The target was a manganese-dependent transcriptional regulator from the archaeal order Methanomicrobiales, possibly just one domain of the protein. The site was a largely hydrophobic surface formed by helices and a neighboring loop, with a few polar residues among them. No experiments stand behind what follows: every structure and every effect on binding was predicted by computation.

The target had this sequence: MTPVEGLELAPRKVGFLRFLSERGGSARTTEIAAHFGVDPSTITKIIGDLAETGYLHHTPYYGVSLTDEGKQYAQFLVKRHRILSLLLVRNGLSREDACREVSRFESFISRNAIDTMCRAMGHPQLGACGEITHDDGCLAENARHEHGKKRIVRS

The starting design, a 66-residue minibinder, had this one: QSSSAEKFLFKELEELKKEYRYLKERLKKNGSEKLKKKFKKFREKIGAFGEILFLFIKEEERQRKQ

Computed backbone of the complex, before any changes:
């Protein structure tokens, strides 16, 4: 499976998938329209575009839900958002300001850059906006790192 | 005194700058609207990446003070 670059989607679509992911993977169209402050025709177009990529499934009565591929991609999108937000908070921004700024530019930052920063930062588990969920590769790296170092387990 | 992470991120920025220069030269020869939009997006991308790299370097400096 080819790793995604993280640069495939425009900012609005990135925000859309993150929103779905943070709500357990599904949402009603009206819920989405209210959150983003746009009319339903705009949401329908975005849904159509994202359905063509295979990231979500549109169920007219129930709204939209992430596919398995969509969940994997959105997991990265959430990780990216939280790592970037953590950088901003550690550099003096409030949590609210950090989240707003990251939403503006996160779509421009590649997966390779995020993975590199994640590794260098020690695979942080808590970001400014919530828990940072690591992928299987990141967890495997962390486990090998801890195994290769002496650890003392105390009761 | 750049970490391996800084070197990787600087290399990625340099690749973006190469593409930027390539698009700029193409714009001088052919100023299509499609190419203008692509150029604007690359300019935004470089700006965002530079800001993040700056903040990352500050974070690494903070870690070293510990």
């Amino acid at each position: 499976m080819t790793p995604v670059e993280g640069l495939e989607l425009a900012p609005r679509k990135v925000g859309f998938l993150r929103f779905l992911s943070e709500r357990g993977g599904s949402a009603r169209t009206t819920e989405i329209a209210a959150h983003f402050g746009v009319d339903p025709s705009t949401i329908t177009k975005i849904i159509g575009d994202l359905a063509e990529t295979g990231y979500l499934h549109h169920t007219p009565y129930y709204g939209v839900s992430l596919t398995d591929e969509g969940k994997q991609y959105a997991q990265f999108l959430v990780k990216r958002h939280r790592i970037l937000s953590l950088l901003l908070v550690r550099n003096g921004l409030s949590r609210e300001d950090a989240c707003r700024e990251v939403s503006r530019f996160e779509s421009f930052i590649s997966r390779n850059a995020i993975d590199t920063m994640c590794r260098a930062m020690g695979h942080p588990q808590l970001g400014a906006c919530g828990e940072i969920t690591h992928d299987d590769g990141c967890l495997a790296e962390n486990a090998r790192h801890e195994h290769g170092k002496k650890r003392i387990v105390r009761s | 005194q750049s970490s391996s992470a800084e070197k990787f991120l600087f290399k990625e920025l340099e690749e973006l700058k190469k593409e930027y220069r390539y698009l700029k030269e193409r714009l001088k020869k052919n100023g299509s609207e499609k190419l203008k939009k692509k150029f604007k997006k690359f300019r935004e991308k470089i700006g965002a990446f530079g800001e993040i790299l700056f903040l990352f370097i500050k974070e690494e400096e903070r870690q070293r003070k510990q």

The binder's second helix made most of the contacts. Its Ile52, Leu55 and Phe56 covered a patch that included the target's Leu84, Leu88, Phe105 and Met117. On one side, binder Glu44, Lys45 and Ala48 gathered around target Phe108, and on the other, binder Glu59 formed a salt bridge with target Arg90. The first helix contributed Phe8, Leu9 and Glu12. Each variant was compared with the template, meaning the best design up to that point.

The first variant, E60M/Q63M, was predicted to be beneficial. Near the end of the second helix, Glu60 had only grazed target Ala120, and Gln63 had only grazed target Arg90. Now Met60 rested against target Ala120 and Met121, and Met63 also reached Met121. Flexible, nonpolar side chains probably suited this greasy edge better than polar ones, though neither substitution could be credited alone. Both entered the template.

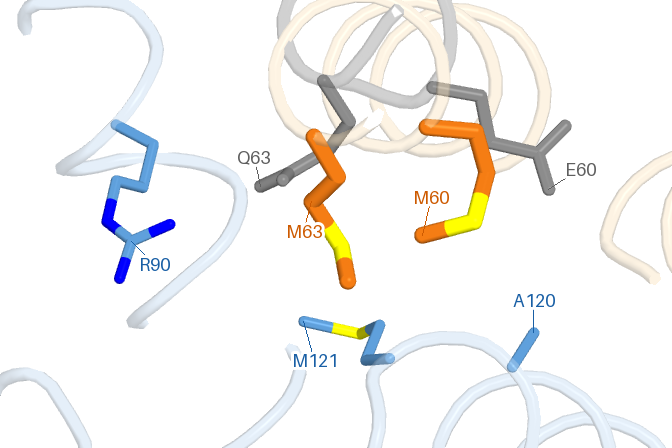
E60M/Q63M is shown near target Arg90, Ala120 and Met121, with old side chains in gray, new ones in orange and target residues in blue. Throughout, dashed lines are the polar contacts of just the one model drawn; only those that persist from model to model count as bonds in the text.

For L55Q, in the second helix, the prediction was strongly deleterious. Leu55 had lain against target Leu88 and Asn91, but with glutamine the binder could not be placed reliably, so there were no new contacts to interpret. Putting a polar amide beside a leucine may have weakened the hydrophobic center of the interface.

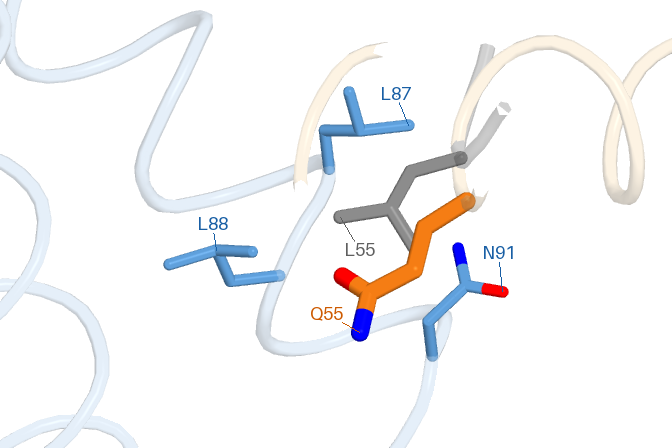
L55Q is shown with target Leu87, Leu88 and Asn91.

M63L was predicted to be neutral. Leucine preserved the contact with target Met121 and added one with target Ile152, to no evident advantage. Either nonpolar side chain seemed able to serve here, and the template kept methionine.

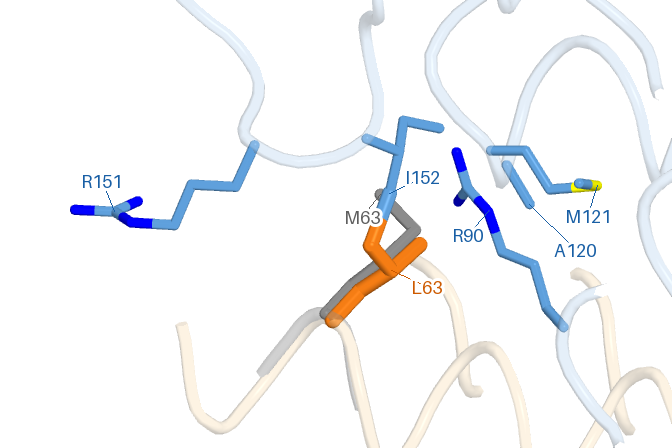
M63L is shown among target Arg90, Ala120, Met121, Arg151 and Ile152.

K45R, in the second helix, came out as beneficial in the prediction. Lysine had leaned on target Phe108. Arginine did so too, and also made a hydrogen bond to that residue's backbone. Its broad guanidinium group can both lie against a ring and donate hydrogen bonds, which may explain the gain. Arg45 was carried forward.

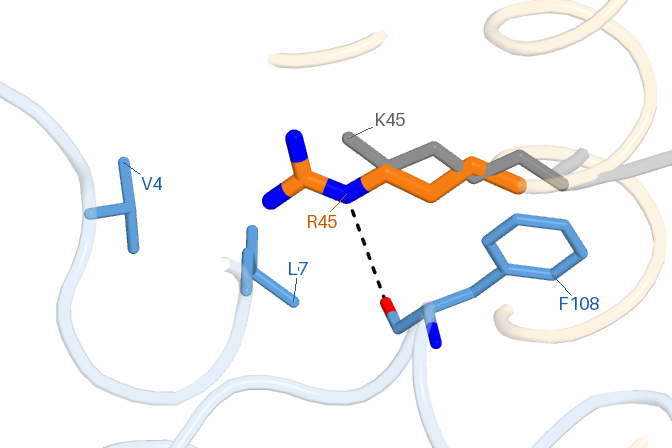
K45R is shown beside target Val4, Leu7 and Phe108.

The computed effect of R64A was neutral. At this position, near the binder's C-terminus, neither arginine nor alanine made lasting contact with the target, so there was apparently little to gain or lose. Arg64 stayed.

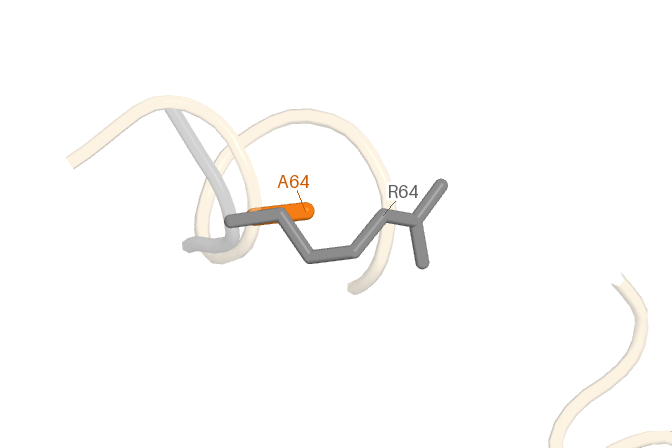
R64A is shown with no target residue near enough to be drawn.

K41F was predicted to be beneficial. One helical turn before Arg45, lysine had only brushed target Phe108, whereas phenylalanine settled against it, plausibly because two aromatic rings offer each other broad nonpolar surfaces. Binder Phe49 also gained contacts with target Ile109 and Ala113. The improvement came despite the loss of hydrogen bonds from binder Arg45 and Arg62 to the backbone of target Phe108 and Arg90, respectively. Phe41 joined the template.

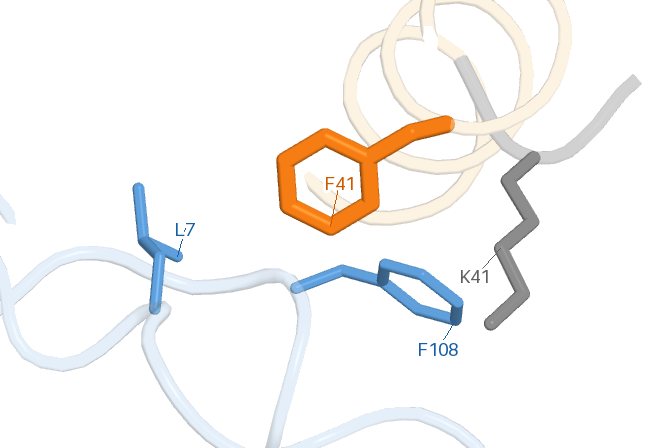
K41F is shown next to target Leu7 and Phe108.

Together, F8K/K58A gave a neutral prediction. In the first helix, Phe8 had touched target Asn112 and Thr116, while lysine kept only Thr116 and brought its positive charge close to target Arg119. Position 58, in the second helix, just skimmed target Asn91 with either side chain. New hydrogen bonds, from binder Glu12 to target Asn112 and from binder Arg62 to the backbone of target Arg90, may have offset the likely repulsion. Neither substitution was kept.

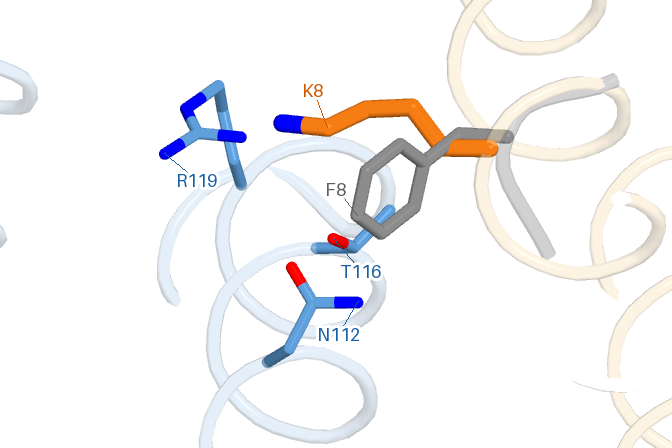
F8K is shown with target Asn112, Thr116 and Arg119.

E12Y/L55Y was predicted to be strongly deleterious. Binder Glu12 had formed a hydrogen bond with target Ser110, which tyrosine scarcely reached. Tyr55 still met target Leu88 and Asn91, as leucine had. The missing hydrogen bond, the extra bulk at position 55, or both could have been responsible.

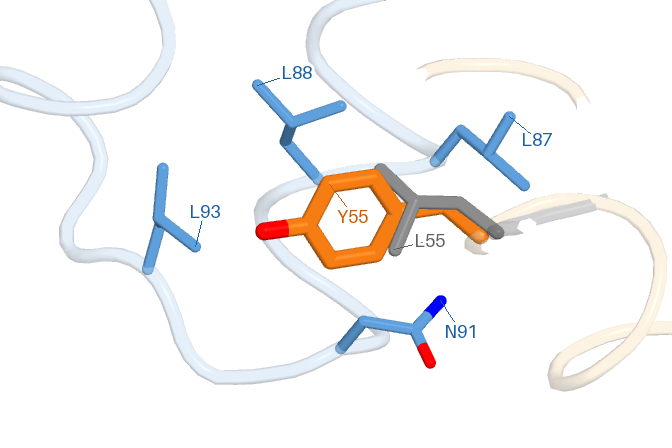
L55Y is shown among target Leu87, Leu88, Asn91 and Leu93.

A deleterious effect was predicted for E44H, in the second helix. Histidine lay against target Phe108 just as glutamate had. Binder Arg45 regained its hydrogen bond to that residue's backbone, while binder Ala48 lost touch with it. This exchange did not clearly explain the result, but it suggested that a ring beside Phe108 was not automatically helpful.

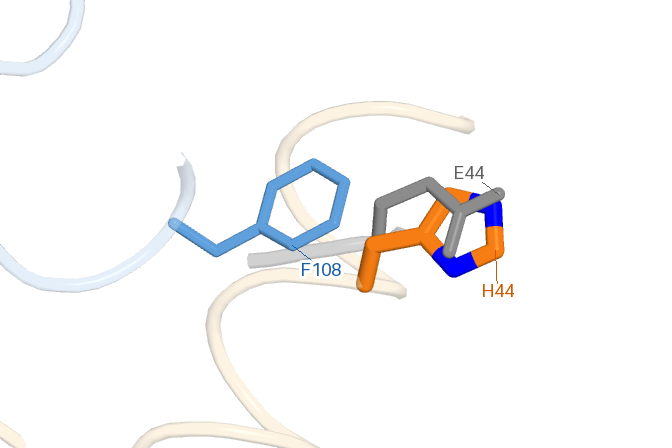
E44H is shown beside target Phe108.

A48V was predicted to be deleterious. Like alanine, valine contacted target Phe105 and Phe108. Binder Arg62 recovered its hydrogen bond to the target's backbone, but binder Leu55 came away from target Leu88. Valine is larger, branched and less comfortable in a helix, so it may have shifted the second helix where alanine had allowed a close fit.

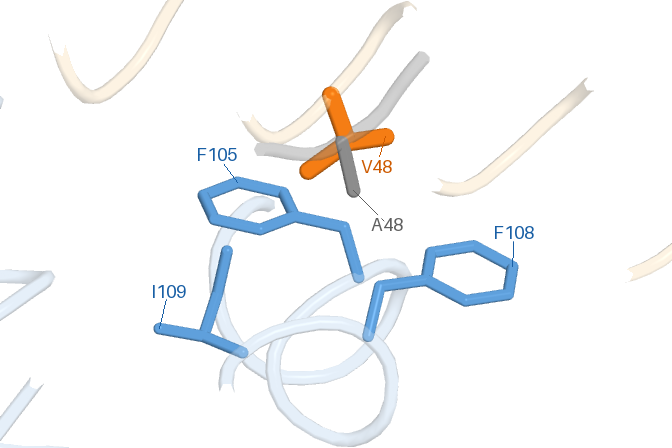
A48V is shown with target Phe105, Phe108 and Ile109.

The pair E44H/L55Q yielded a deleterious prediction. His44 retained the contact with target Phe108, and binder Arg45 again bonded to that residue's backbone. Gln55 kept leucine's neighbors, target Leu88 and Asn91, added Leu87, and formed hydrogen bonds with Asn91, including through the backbone. Binder Phe56, however, lost target Met121. Since E44H had been unfavorable by itself, this variant could not reveal the glutamine's share.

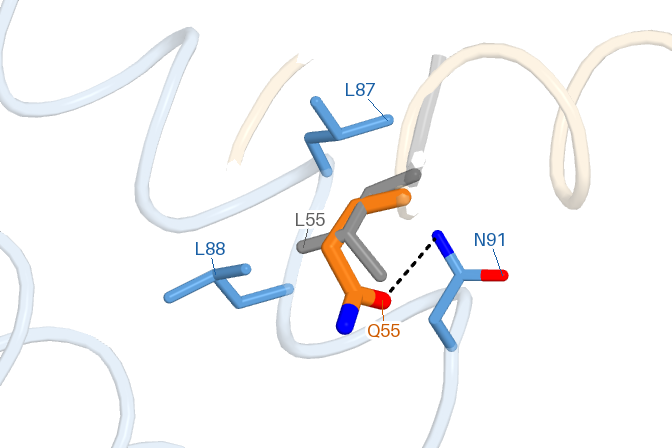
L55Q, from the E44H/L55Q variant, is shown with target Leu87, Leu88 and Asn91.

L55Q alone, now on the template containing Phe41 and Arg45, was predicted to be deleterious, though the setback was smaller than on the earlier template. Glutamine again touched target Leu87, Leu88 and Asn91 and made hydrogen bonds with Asn91. Meanwhile, binder Phe49 lost target Ile109, and binder Phe56 lost target Met121. The new hydrogen bonds apparently did not repay the cost of removing a polar group from water and loosening the nearby packing.

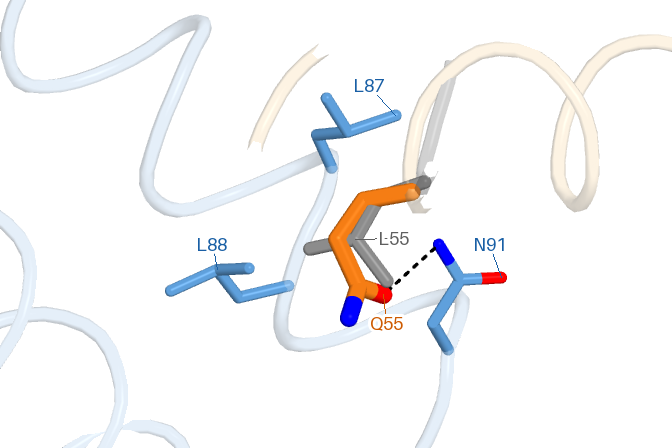
L55Q is shown as a single substitution near target Leu87, Leu88 and Asn91.

With F41M, the predicted effect was deleterious. Methionine still lay against target Phe108, and no other contacts changed. Being nonpolar was seemingly not enough here, and the flat, rigid ring of phenylalanine probably made the better match.

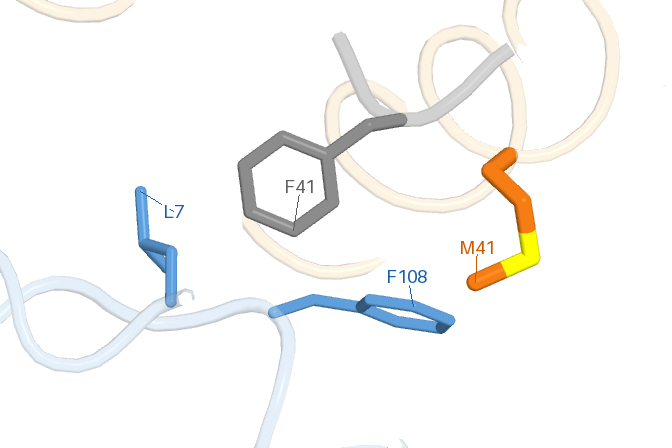
F41M is shown next to target Leu7 and Phe108.

F56Q, in the second helix, was predicted to be strongly deleterious. Phenylalanine had spanned target Met117, Ala120 and Met121, of which glutamine retained only Met117. Contacts were also rearranged far from the substitution: among other changes, binder Glu12 lost its hydrogen bond to target Ser110, and binder Ala48 moved from target Phe108 to Ile109. The large ring probably both covered the methionine-rich patch and helped hold the whole binder in position.

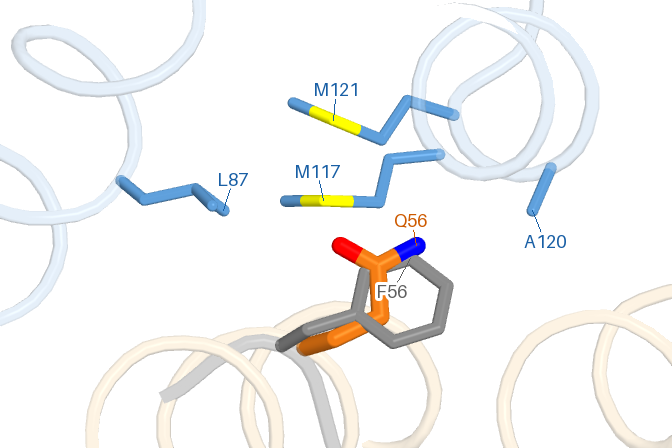
F56Q is shown among target Leu87, Met117, Ala120 and Met121.

The prediction for F41Q was deleterious. Glutamine made only glancing contact with target Phe108, much like the original lysine. Phenylalanine had now outperformed a charged, a polar and a flexible nonpolar side chain here, supporting the idea that the aromatic ring mattered.

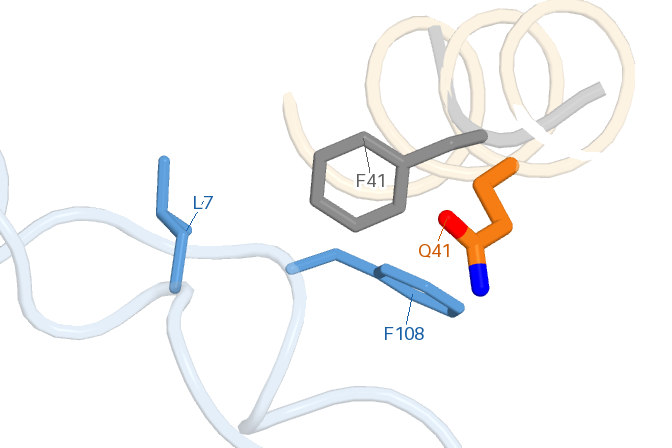
F41Q is shown next to target Leu7 and Phe108.

E12T was computed to be deleterious. Glutamate's hydrogen bond to target Ser110 disappeared, and threonine found no stable partner on the target, presumably being too short. Binder Leu9 and Ala48 also lost target Thr116 and Phe108, respectively, and the return of the hydrogen bonds from binder Arg45 and Arg62 did not compensate. Losing the link to Ser110 may therefore have contributed to the E12Y/L55Y result as well.

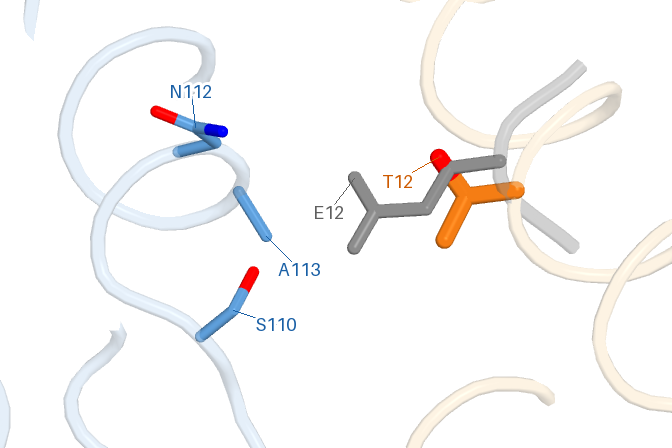
E12T is shown with target Ser110, Asn112 and Ala113.

L55E was predicted to be deleterious. Glutamate behaved much as glutamine had, adding target Leu87 to leucine's contacts and forming hydrogen bonds with target Asn91. Despite some gains by binder Arg45 and Lys58, binder Phe49 and Phe56 once more lost target Ile109 and Met121. A charge beside the target's leucines was probably costly, and leucine seemed to offer the most suitable size and chemistry of the residues tried.

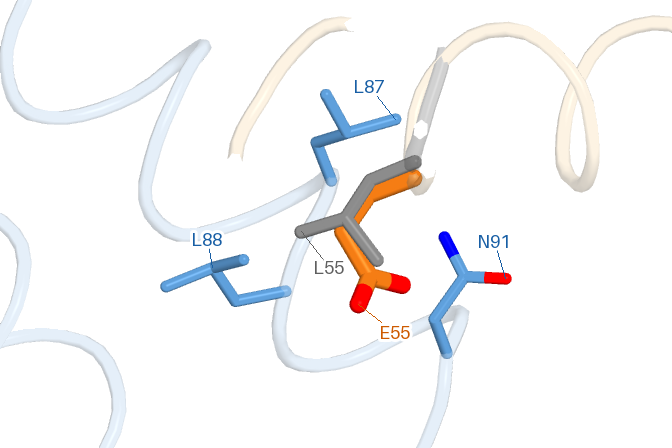
L55E is shown with target Leu87, Leu88 and Asn91.

For K58Y, a strongly deleterious effect was predicted. Tyrosine, like lysine, hardly reached target Asn91, and the only other difference was a regained hydrogen bond from binder Arg62 to the backbone of target Arg90. The contacts did not explain so large a setback.

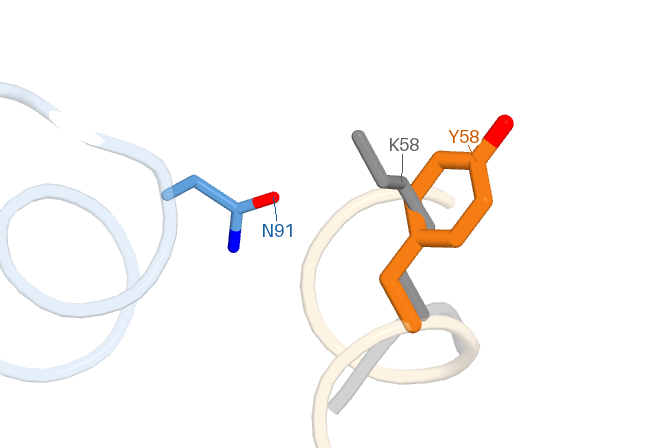
K58Y is shown near target Asn91.

F49L, in the second helix, was predicted to be beneficial. Phenylalanine had pressed against target Ile109 and Ala113, which leucine touched only lightly. Binder Leu9 also lost target Thr116, and binder Ala48 lost target Phe108. A smaller side chain may have relieved crowding, but the contacts themselves offered no explanation for the gain. Leu49 was carried forward.

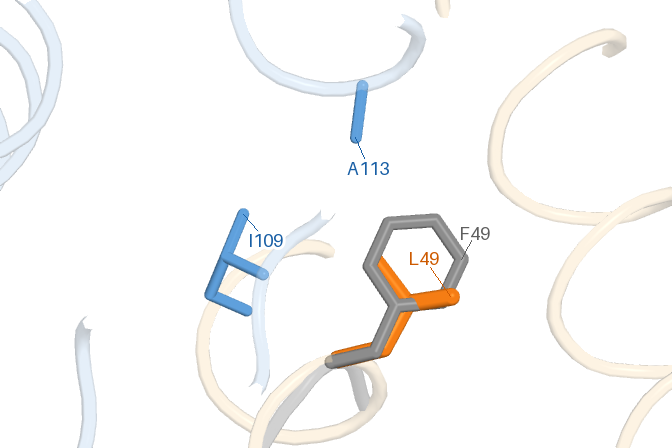
F49L is shown beside target Ile109 and Ala113.

That variant was the best design overall. It carried K41F/K45R/F49L/E60M/Q63M, had a confidently modelled interface, and was predicted to be far better than the starting design.

Its sequence was: QSSSAEKFLFKELEELKKEYRYLKERLKKNGSEKLKKKFKFFRERIGALGEILFLFIKEMERMRKQ

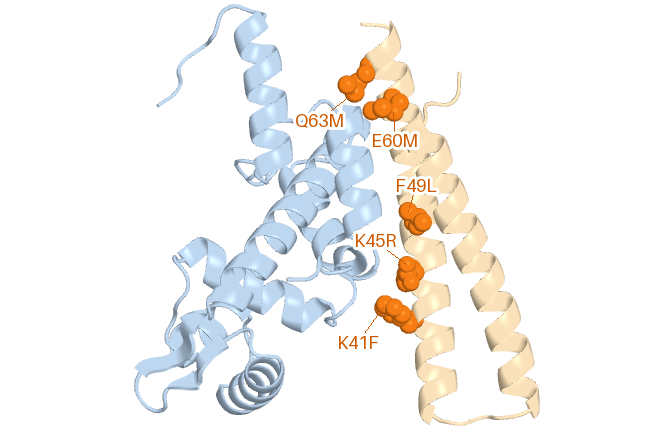
The whole final complex is shown with the target in pale blue, the binder in pale orange and the side chains that differ from the start as orange spheres.

So what did this target want from a binder? The predictions favored a hydrophobic center on the second helix, with Leu55 against target Leu87, Leu88 and Asn91, and a large nonpolar residue, Phe56, over target Met117, Ala120 and Met121. Binder Ile52 lay at the heart of this surface, although it was never varied. Nonpolar side chains at binder positions 60 and 63, introduced together, extended the cover over target Met121, with methionine or leucine serving at 63. Around target Phe108, the predictions favored an aromatic ring at binder position 41, arginine over lysine at 45, glutamate over histidine at 44 and a small alanine at 48. At 49, they preferred leucine to phenylalanine. Binder Glu12 supplied a polar link to target Ser110, and the untested Glu59 kept its salt bridge with target Arg90.

The predictions argued against polar residues at binder positions 55 and 56, even where they made new hydrogen bonds, and against a larger residue at 48, a short one at 12 or tyrosine at 58. Above all, they favored side chains that suited their surroundings, since added contacts alone did not reliably make a better design.